Q: The target is the cytochrome c oxidase copper chaperone, with this sequence: MAGKEPTSTKANGTEGPVLGKSGKRICCSCPTTKKARDLCVVNKGEDHCKDVIEAHKACLRSEGFTVK

The starting antibody Fv, numbered sequentially along each chain, is: VH: QVQLVQSGAEVKKPGSSVKVSCKASGGGRTFVLSFYSWVRQAPGQGLEWMGGILPILDLDNYAQKFQGRVTITADESTSTAYMELSSLRSEDTAVYYCARLTDTDTLDVWGQGTTVTVSS VL: DIQMTQSPSSVSTSVGDRVTITCRASQDIDINLAWYQQKPGKAPKLLIYDASTLQSGVPSRFSGSGSGTDFTLTISTLQPEDFATYYCQQNLGLPYTFGGGTKVDIK

Backbone model:
């Protein structure tokens, strides 16, 4: 959509691809770091998982997603 | 399994705001790992996706139609997502659903719906 | 936005009939299509995702087919509990969009 902001990313209306470089949606991209994040969050709670959360975000950014 | 329970019906005047809650139960810490969407349905009409939130990434998305009027948030401590719609008009009268997205971006668990009536 | 055009808008039919509902996307969405069933006063229920994959617990009389722009939901032998409104939804891109619905009524 020309000049239109997609609603796939937060707040400032920042655009990002629907699919990452691997051809997967953001929910499902970066499976290794996603699994590590999910296991940490389930076992310890989000507040104790900042490093693995950031590692997953870094992988998502390398896939082309706009992630804070 | 996960259940979504929404706040009760609301009657609102034009120009005001409404904030609907959606409490997830049965999922434990998985709440922050799931994407929660809001879908509305005007009387006798079809379904309209409004936006959603993935709390772990602090990622909220909105349909452009609702740009500037909708705010979607999540409270991890209560496992509750919220949708606030401002500057209400009569055409915002609808049932508002929250629903959880799967890894295939489909809505597999739905709340019971919250009726919002906007009348002058 | 990707527009989803659903037809027919309604159908009157009988228990035991075969029902076919179609959905057309305004652009190629590959297999990124879901089907939902909604009964009056209730939330929609997911039936099919990825165009043809049945959601767990959904009876095998429901089937989906298609790719690209043209999709079909089929109920092979309609049961009394299948009288409802059916919606397709594309999930290739935001905003996710739904078809206008097909009401399946008792004749």
């Amino acid at each position: 959509m020309a000049g239109k902001e997609p609603t796939s990313t937060k707040a400032n209306g920042t655009e990002g691809p629907v699919l990452g470089k691997s051809g997967k949606r953001i929910c499902c991209s970066c499976p290794t770091t996603k699994k590590a994040r999910d296991l940490c969050v389930v076992n310890k709670g989000e507040d104790h998982c900042k490093d693995v959360i950031e590692a997953h975000k870094a992988c998502l950014r390398s896939e082309g997603f706009t992630v804070k | 399994q996960v259940q979504l329970v929404q706040s009760g019906a609301e009657v609102k005047k034009p120009g005001s705001s409404v904030k609907v809650s959606c409490k997830a139960s049965g999922g434990g810490r998985t709440f922050v790992l799931s994407f929660y969407s809001w879908v509305r349905q005007a009387p006798g009409q079809g379904l309209e996706w409004m936006g959603g939130i993935l709390p772990i990434l602090d990622l909220d998305n909105y349909a452009q139609k609702f740009q500037g009027r909708v705010t979607i948030t999540a409270d991890e401590s209560t496992s509750t997502a919220y949708m606030e719609l401002s500057s209400l008009r009569s055409e915002d009268t609808a049932v508002y659903y929250c629903a959880r997205l799967t890894d295939t971006d489909t809505l597999d668990v739905w709340g019971q719906g919250t009726t919002v009536t906007v009348s002058s | 936005d990707i527009q989803m055009t659903q037809s027919p808008s309604s159908v009157s039919t009988s228990v035991g009939d075969r029902v076919t509902i179609t959905c057309r996307a305004s652009q190629d969405i590959d297999i990124n299509l879901a089907w939902y069933q909604q009964k009056p006063g209730k939330a929609p229920k997911l039936l099919i995702y990825d165009a043809s994959t049945l959601q767990s617990g959904v009876p095998s009389r429901f089937s989906g087919s298609g790719s690209g722009t043209d999709f079909t939901l089929t109920i092979s032998t309609l049961q009394p509990e299948d009288f409802a409104t059916y919606y397709c939804q594309q999930n290739l891109g935001l905003p996710y969009t739904f078809g206008g619905g097909t009401k399946v009524d008792i004749k």

A: All structures and binding outcomes here come from computational prediction, not measurement.

Q: What does heavy-chain Arg29Ser/Thr104Ile do?

A: Arg29, in CDR-H1, lies against target Val41, Val42, Lys44 and Gly45 and hydrogen-bonds to the backbone of Val42 and Asn43. Thr104, in CDR-H3, grazes target Arg25. The variant is predicted to impair binding, and no reliable pose emerges. Serine is probably too short to replace arginine's contacts, though either replacement could be responsible.

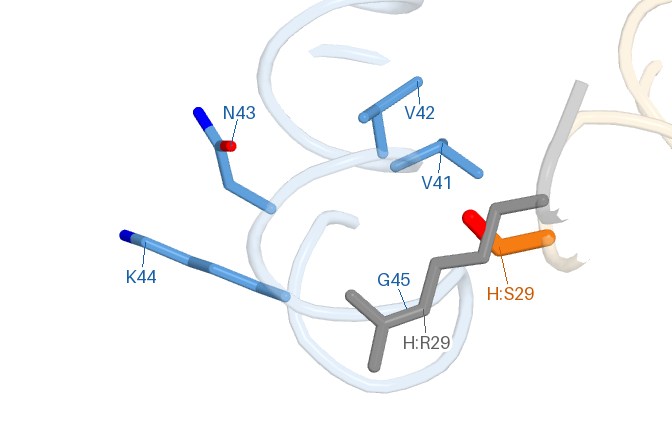
Heavy-chain Arg29Ser by target Val41 to Gly45, with the old side chain gray, the new one orange and target residues blue. Dashes in these pictures mark polar contacts in a single prediction; the description keeps to bonds found in a majority of the models.

Q: And heavy-chain Arg29Ser/Asn61Arg?

A: Arg29 holds that same helix end, while Asn61, in CDR-H2, only brushes target Thr7. This variant scores far below the parent, with no dependable placement. The steeper fall suggests that position 61 matters more than its faint contact implies.

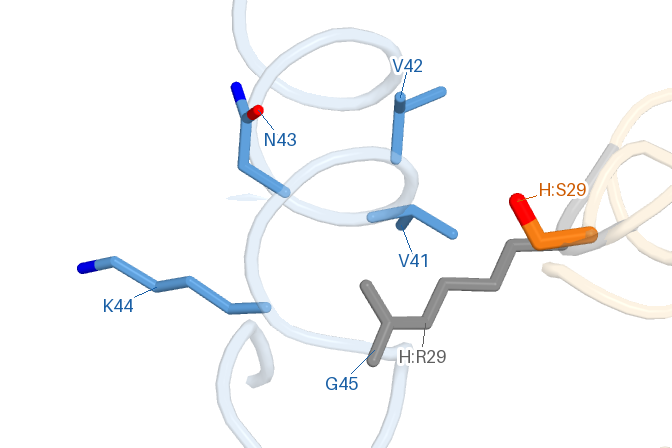
Heavy-chain Arg29Ser near target Val41, Val42, Asn43, Lys44 and Gly45.

Q: What about heavy-chain Arg29Lys/Asp103Lys?

A: Besides Arg29, this alters CDR-H3 Asp103, which rests on target Cys28. It is expected to reduce affinity, and the pose is uncertain. Lysine keeps arginine's charge but lacks the branched guanidinium group suited to bonding several backbone carbonyls. The charge reversal at 103 may contribute too.

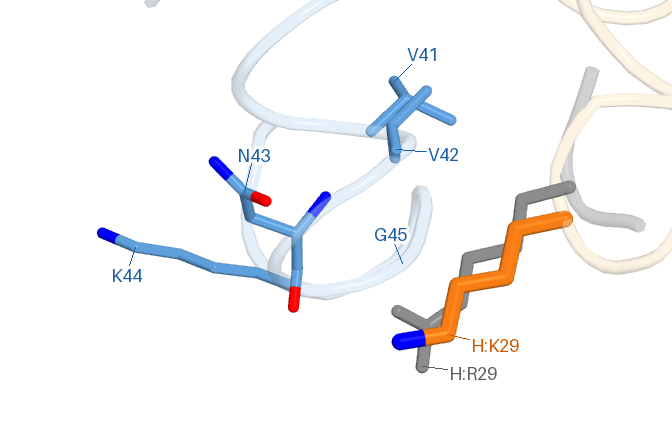
Heavy-chain Arg29Lys beside target Val41 to Gly45.

Q: How does heavy-chain Asn61Pro fare alone?

A: Asn61 has just its light contact with target Thr7. The modelled interaction gets much weaker, leaving no trustworthy pose. So small a contact hardly explains this; the replacement may disturb the shape of CDR-H2.

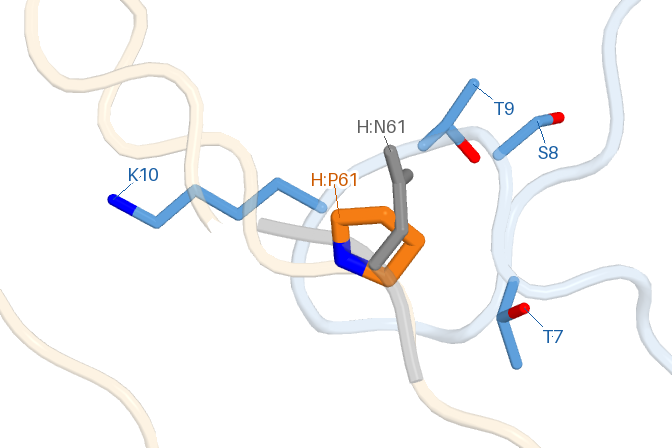
Heavy-chain Asn61Pro laid onto the parent's pose, near target Thr7 to Lys10.

Q: What happens with light-chain Leu94Ser?

A: Leu94, in CDR-L3, has no consistent contact with the target. The replacement is predicted to improve binding, and this variant becomes the parent. The pose moves, and Ser94 brushes target Lys10 and Ala11. A small polar residue may suit this polar stretch better, but such faint contacts settle little.

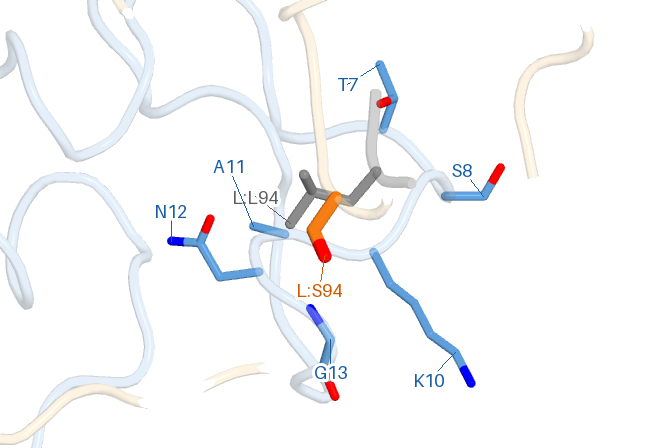
Light-chain Leu94Ser near target Thr7, Ser8 and Lys10 to Gly13.

Q: What about heavy-chain Val32Thr with light-chain Gly93Met?

A: Val32 grazes target Val41 and Glu46, and Gly93 grazes target Val18. The pair is expected to hurt binding. Thr32 keeps the same light contacts and Met93 settles against Val18, but the pose shifts and heavy-chain Asp103 loses the parent's salt bridge to target Lys34. That loss may outweigh the added packing.

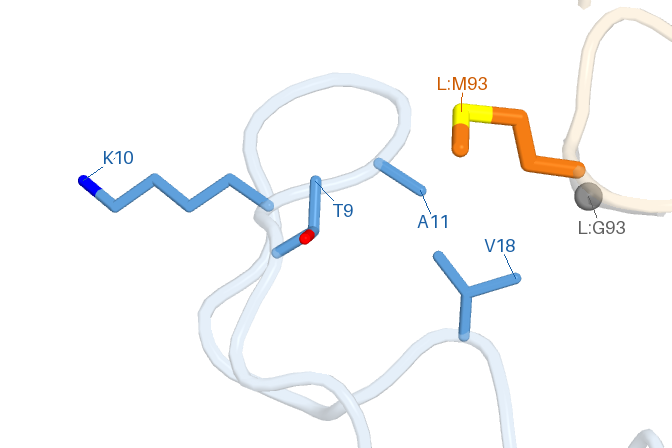
Light-chain Gly93Met with target Thr9, Lys10, Ala11 and Val18.

Q: And heavy-chain Asp105Phe?

A: Asp105, in CDR-H3, lies against target Arg25 and Cys27 and forms a salt bridge with Arg25. The variant scores below the parent. Phe105 touches both residues in an altered pose but cannot pair with the arginine's charge, which is the likely cost in this parent.

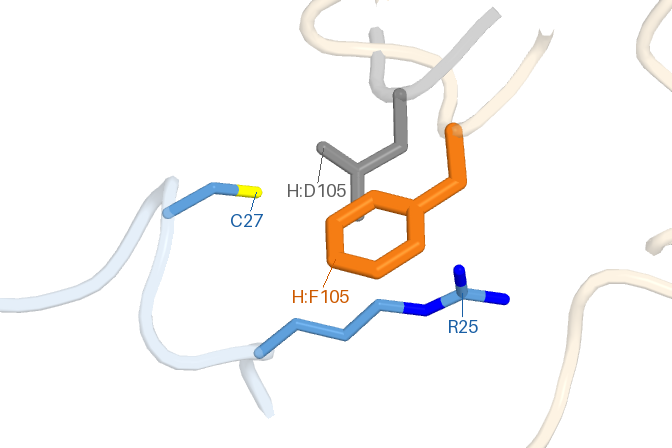
Heavy-chain Asp105Phe beside target Arg25 and Cys27.

Q: What comes of heavy-chain Thr104Gly with light-chain Asn32Phe?

A: Both old residues hydrogen-bond to target Arg25, Thr104 through a backbone bond and Asn32 from CDR-L1. The modelled interaction gets stronger, so both replacements carry forward. Gly104 makes no lasting contact, while Phe32 lies against Arg25. Light-chain Asp50 gains a salt bridge to that arginine, and light-chain Asn91 loses a hydrogen bond to it. An aromatic ring and a nearby acid plausibly suit arginine, though neither replacement is isolated.

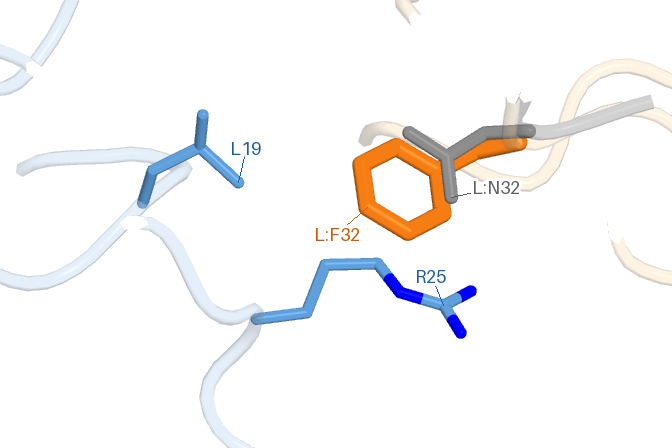
Light-chain Asn32Phe with target Leu19 and Arg25.

Q: How about heavy-chain Leu33Lys with light-chain Tyr96Phe?

A: Leu33, in CDR-H1, sits against Asp38 and Val41 on a target helix; Tyr96 has no regular contact. Binding is predicted to be greatly impaired, and the placement is unreliable. Although lysine could pair with Asp38, it probably serves Val41 poorly. Tyr96Phe may share the blame.

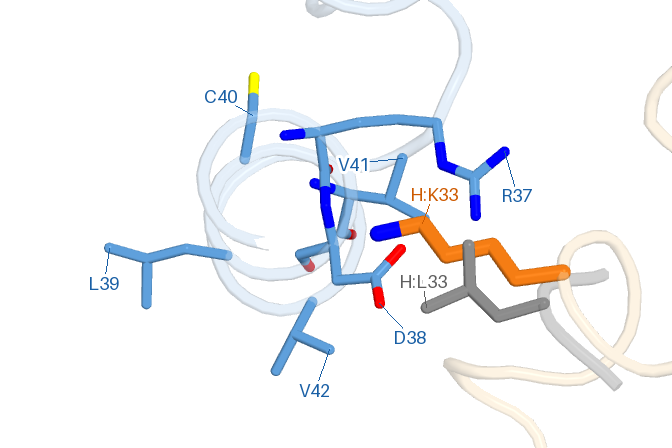
Heavy-chain Leu33Lys laid onto the parent's pose, by target Arg37 to Val42.

Q: What does heavy-chain Val32Pro/Asp105Phe do?

A: Val32 lightly touches target Val41 and Glu46, and in this parent Asp105 has no steady partner. The variant is expected to enhance affinity and becomes the parent. Pro32 keeps valine's contacts, Phe105 grazes target Arg25, the pose moves, and light-chain Asp50 loses its salt bridge. Proline may stiffen CDR-H1, and Asp105 now has no bridge to forfeit, but the contacts do not clearly explain the gain.

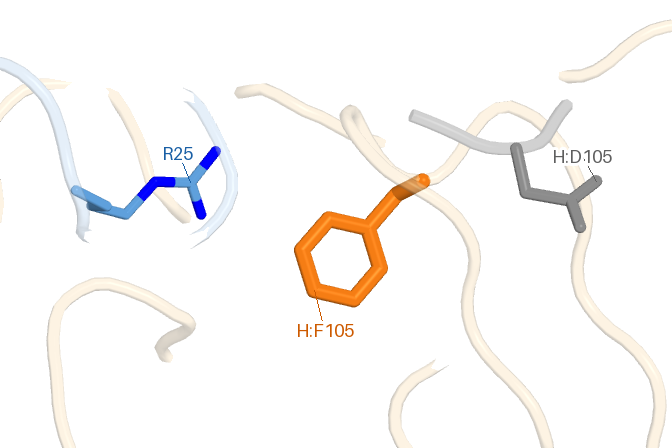
Heavy-chain Asp105Phe near target Arg25, with the old binder laid onto the new pose.

Q: And heavy-chain Ser34Lys with light-chain Leu92Phe?

A: Ser34 makes no stable contact, whereas Leu92, in CDR-L3, leans on target Val18 and Leu19. The variant scores level with the parent, which is kept. In a shifted pose, Lys34 of the heavy chain finds no partner, and Phe92 retains both contacts while reaching target Lys4. Either hydrophobic side chain seems able to cover this patch.

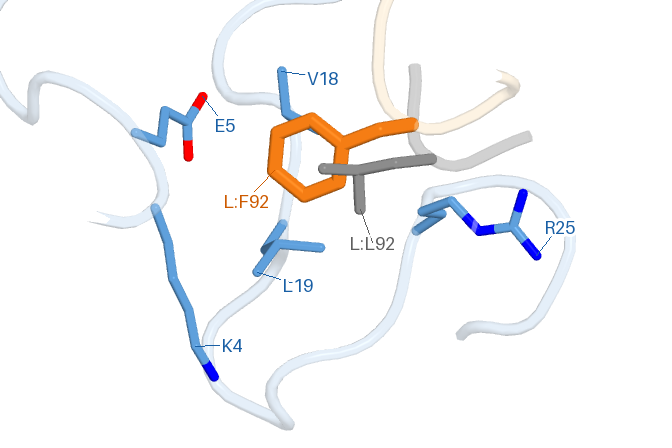
Light-chain Leu92Phe with target Lys4, Glu5, Val18, Leu19 and Arg25.

Q: What about heavy-chain Asn61Ser?

A: Asn61 now just brushes target Glu15. The replacement is expected to reduce affinity sharply. Ser61 has no consistent contact, and as the pose moves, heavy-chain Arg29 loses its packing against target Val41 and light-chain Leu92 leaves target Leu19. Since both serine and proline do badly, asparagine may support a loop shape that positions the wider interface.

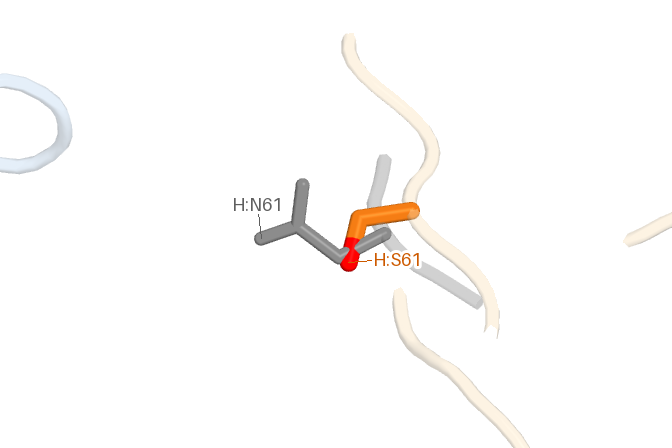
Heavy-chain Asn61Ser, with the old binder laid onto the new pose and no target residue close enough to draw.

Q: What if heavy-chain Asn61Ser comes with light-chain Leu92Phe?

A: The parent's Asn61 grazes target Glu15, and its Leu92 covers target Val18 and Leu19. The modelled interaction gets far weaker. The pose changes, and neither new residue holds a contact. Asn61Ser does comparable harm alone, so it is the probable cause.

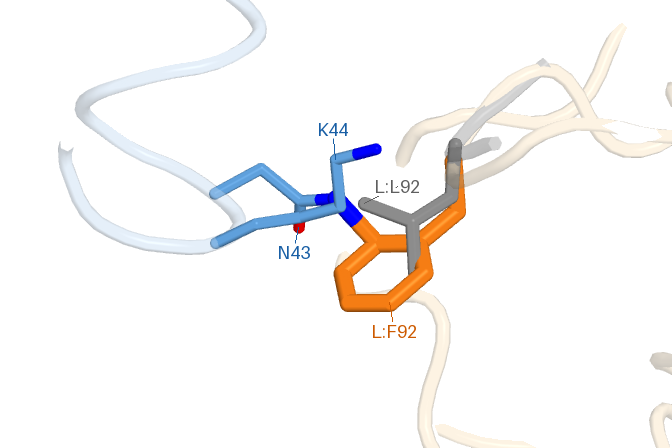
Light-chain Leu92Phe near target Asn43 and Lys44, with the old binder laid onto the new pose.

Q: How does heavy-chain Leu57Ile with light-chain Asp50Leu fare?

A: Leu57, in CDR-H2, nestles against target Ile26, Lys57 and Leu60, while Asp50 lightly touches target Arg25. The pair is expected to hurt binding badly, and no convincing pose remains. Isoleucine branches closer to the backbone and may fit this site poorly, or removing an acid near Arg25 may be costly; the two effects cannot be separated.

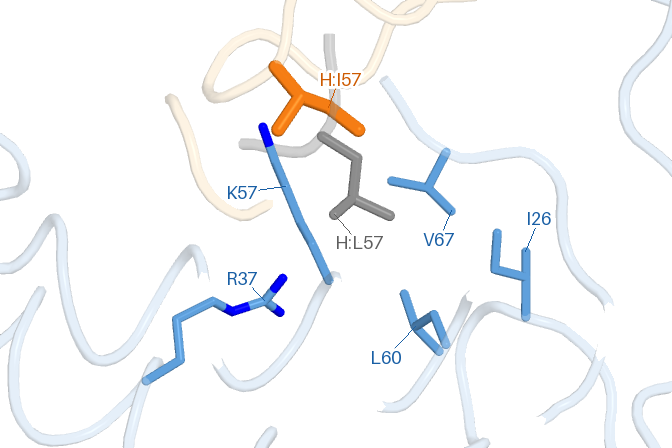
Heavy-chain Leu57Ile laid onto the parent's pose, among target Ile26, Arg37, Lys57, Leu60 and Val67.

Q: And heavy-chain Leu33Lys/Asp103Glu?

A: Leu33 rests on target Asp38 and Val41. Asp103 forms a salt bridge with target Lys34, close to the like charge of Asp38. This variant falls far below the parent in the predictions, without a dependable pose. Both variants carrying Leu33Lys lose heavily, which suggests a need for hydrophobic packing there, though the longer Glu103 could also approach Asp38 unfavorably.

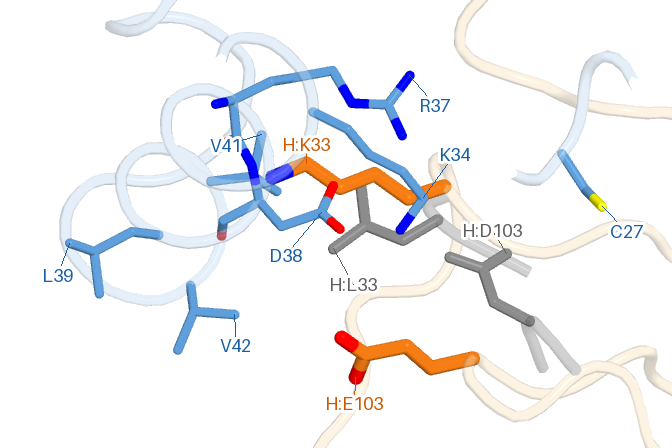
Heavy-chain Leu33Lys/Asp103Glu laid onto the parent's pose, near target Lys34, Arg37, Asp38 and Val41.

Q: What happens with heavy-chain Asp60Tyr and light-chain Phe32Gly?

A: Asp60 has no regular target contact, and Phe32 lies against target Arg25. Together the replacements are predicted to impair binding. The pose shifts, Tyr60 skims target Gly13, and Gly32 loses hold of Arg25, although light-chain Asn91 gains a hydrogen bond to it. That fits a useful role for the ring, without proving one.

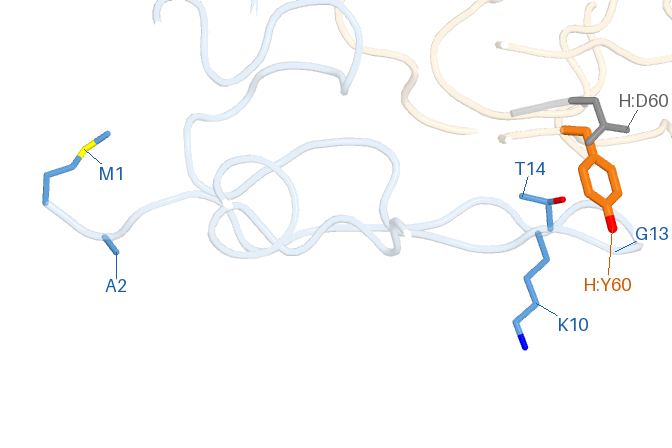
Heavy-chain Asp60Tyr near target Met1, Ala2, Lys10, Gly13 and Thr14.

Q: What does heavy-chain Ser34Lys do by itself?

A: Ser34 holds no lasting contact with the target. Predicted binding is essentially unchanged, and the parent stays. The lysine also finds no partner, which probably explains the tolerance, though the pose moves and light-chain Leu92 slips off target Leu19.

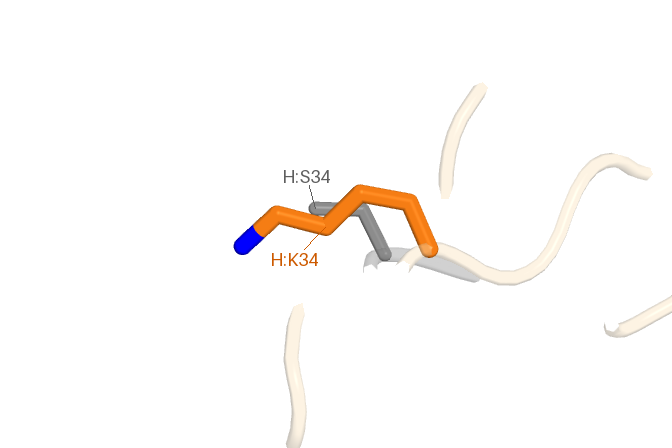
Heavy-chain Ser34Lys, with no target residue near enough to draw.

Q: And heavy-chain Leu107Met?

A: Leu107, in CDR-H3, does not consistently reach the target. The variant scores about the same as the parent and is not carried forward. Met107 likewise stays clear, while the pose shifts and light-chain Leu92 again loses target Leu19. A similar hydrophobic residue away from the interface apparently matters little.

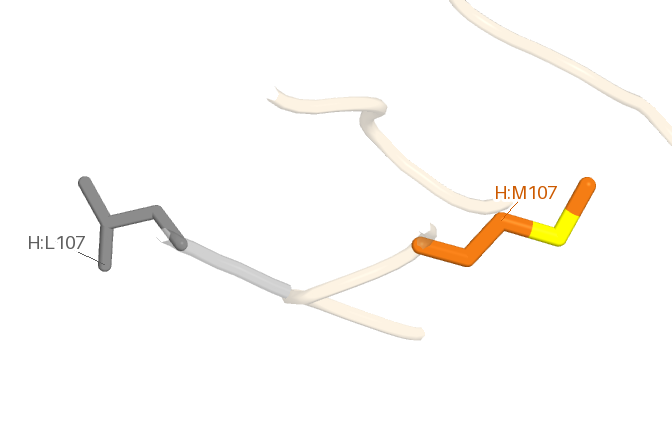
Heavy-chain Leu107Met, with the old binder laid onto the new pose and no target residue within drawing range.

Q: Which design is best overall?

A: It carries heavy-chain Val32Pro/Thr104Gly/Asp105Phe and light-chain Asn32Phe/Leu94Ser. It scores far above the starting antibody, with a confidently predicted interface, and its sequence is: VH: QVQLVQSGAEVKKPGSSVKVSCKASGGGRTFPLSFYSWVRQAPGQGLEWMGGILPILDLDNYAQKFQGRVTITADESTSTAYMELSSLRSEDTAVYYCARLTDGFTLDVWGQGTTVTVSS VL: DIQMTQSPSSVSTSVGDRVTITCRASQDIDIFLAWYQQKPGKAPKLLIYDASTLQSGVPSRFSGSGSGTDFTLTISTLQPEDFATYYCQQNLGSPYTFGGGTKVDIK

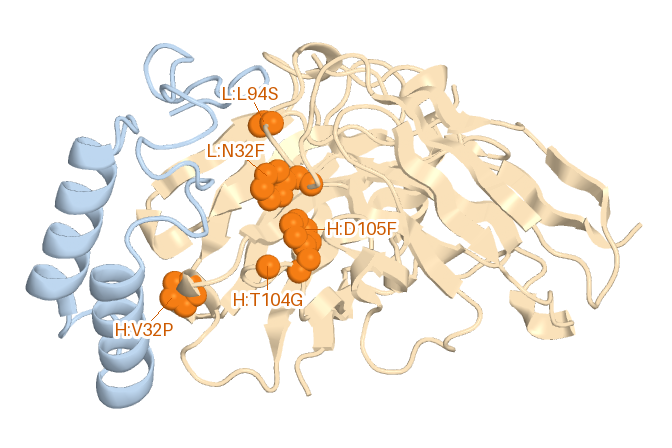
The final complex, with the target pale blue, the binder pale orange and side chains that differ from the start as orange spheres.

Q: What does this target want from a binder?

A: On the heavy chain, the predictions favor Arg29 bonding to the backbone of target Val42 and Asn43, and hydrophobic Leu33 against target Asp38 and Val41. Nonpolar Ile56 covers target Arg37, Glu46 and Ile53, while Leu57 meets target Ile26, Lys57 and Leu60. A short acid at 103 pairs with target Lys34.

On the light chain, they favor an aromatic residue at 32 against target Arg25, supported by a backbone hydrogen bond from Asn91. A hydrophobic residue at 92 covers target Val18 and Leu19, and serine is preferred to leucine at 94.

The predictions disfavor replacing heavy-chain Asn61, despite its slight contact. They also caution against serine or lysine at heavy-chain 29, lysine at 33 and isoleucine at 57, although those appear only in pairs. Giving up a working salt bridge for extra packing looks costly: heavy-chain Phe105 is predicted to hurt when it displaces one, yet belongs to the best design, where it enters alongside Pro32 after that bridge is gone.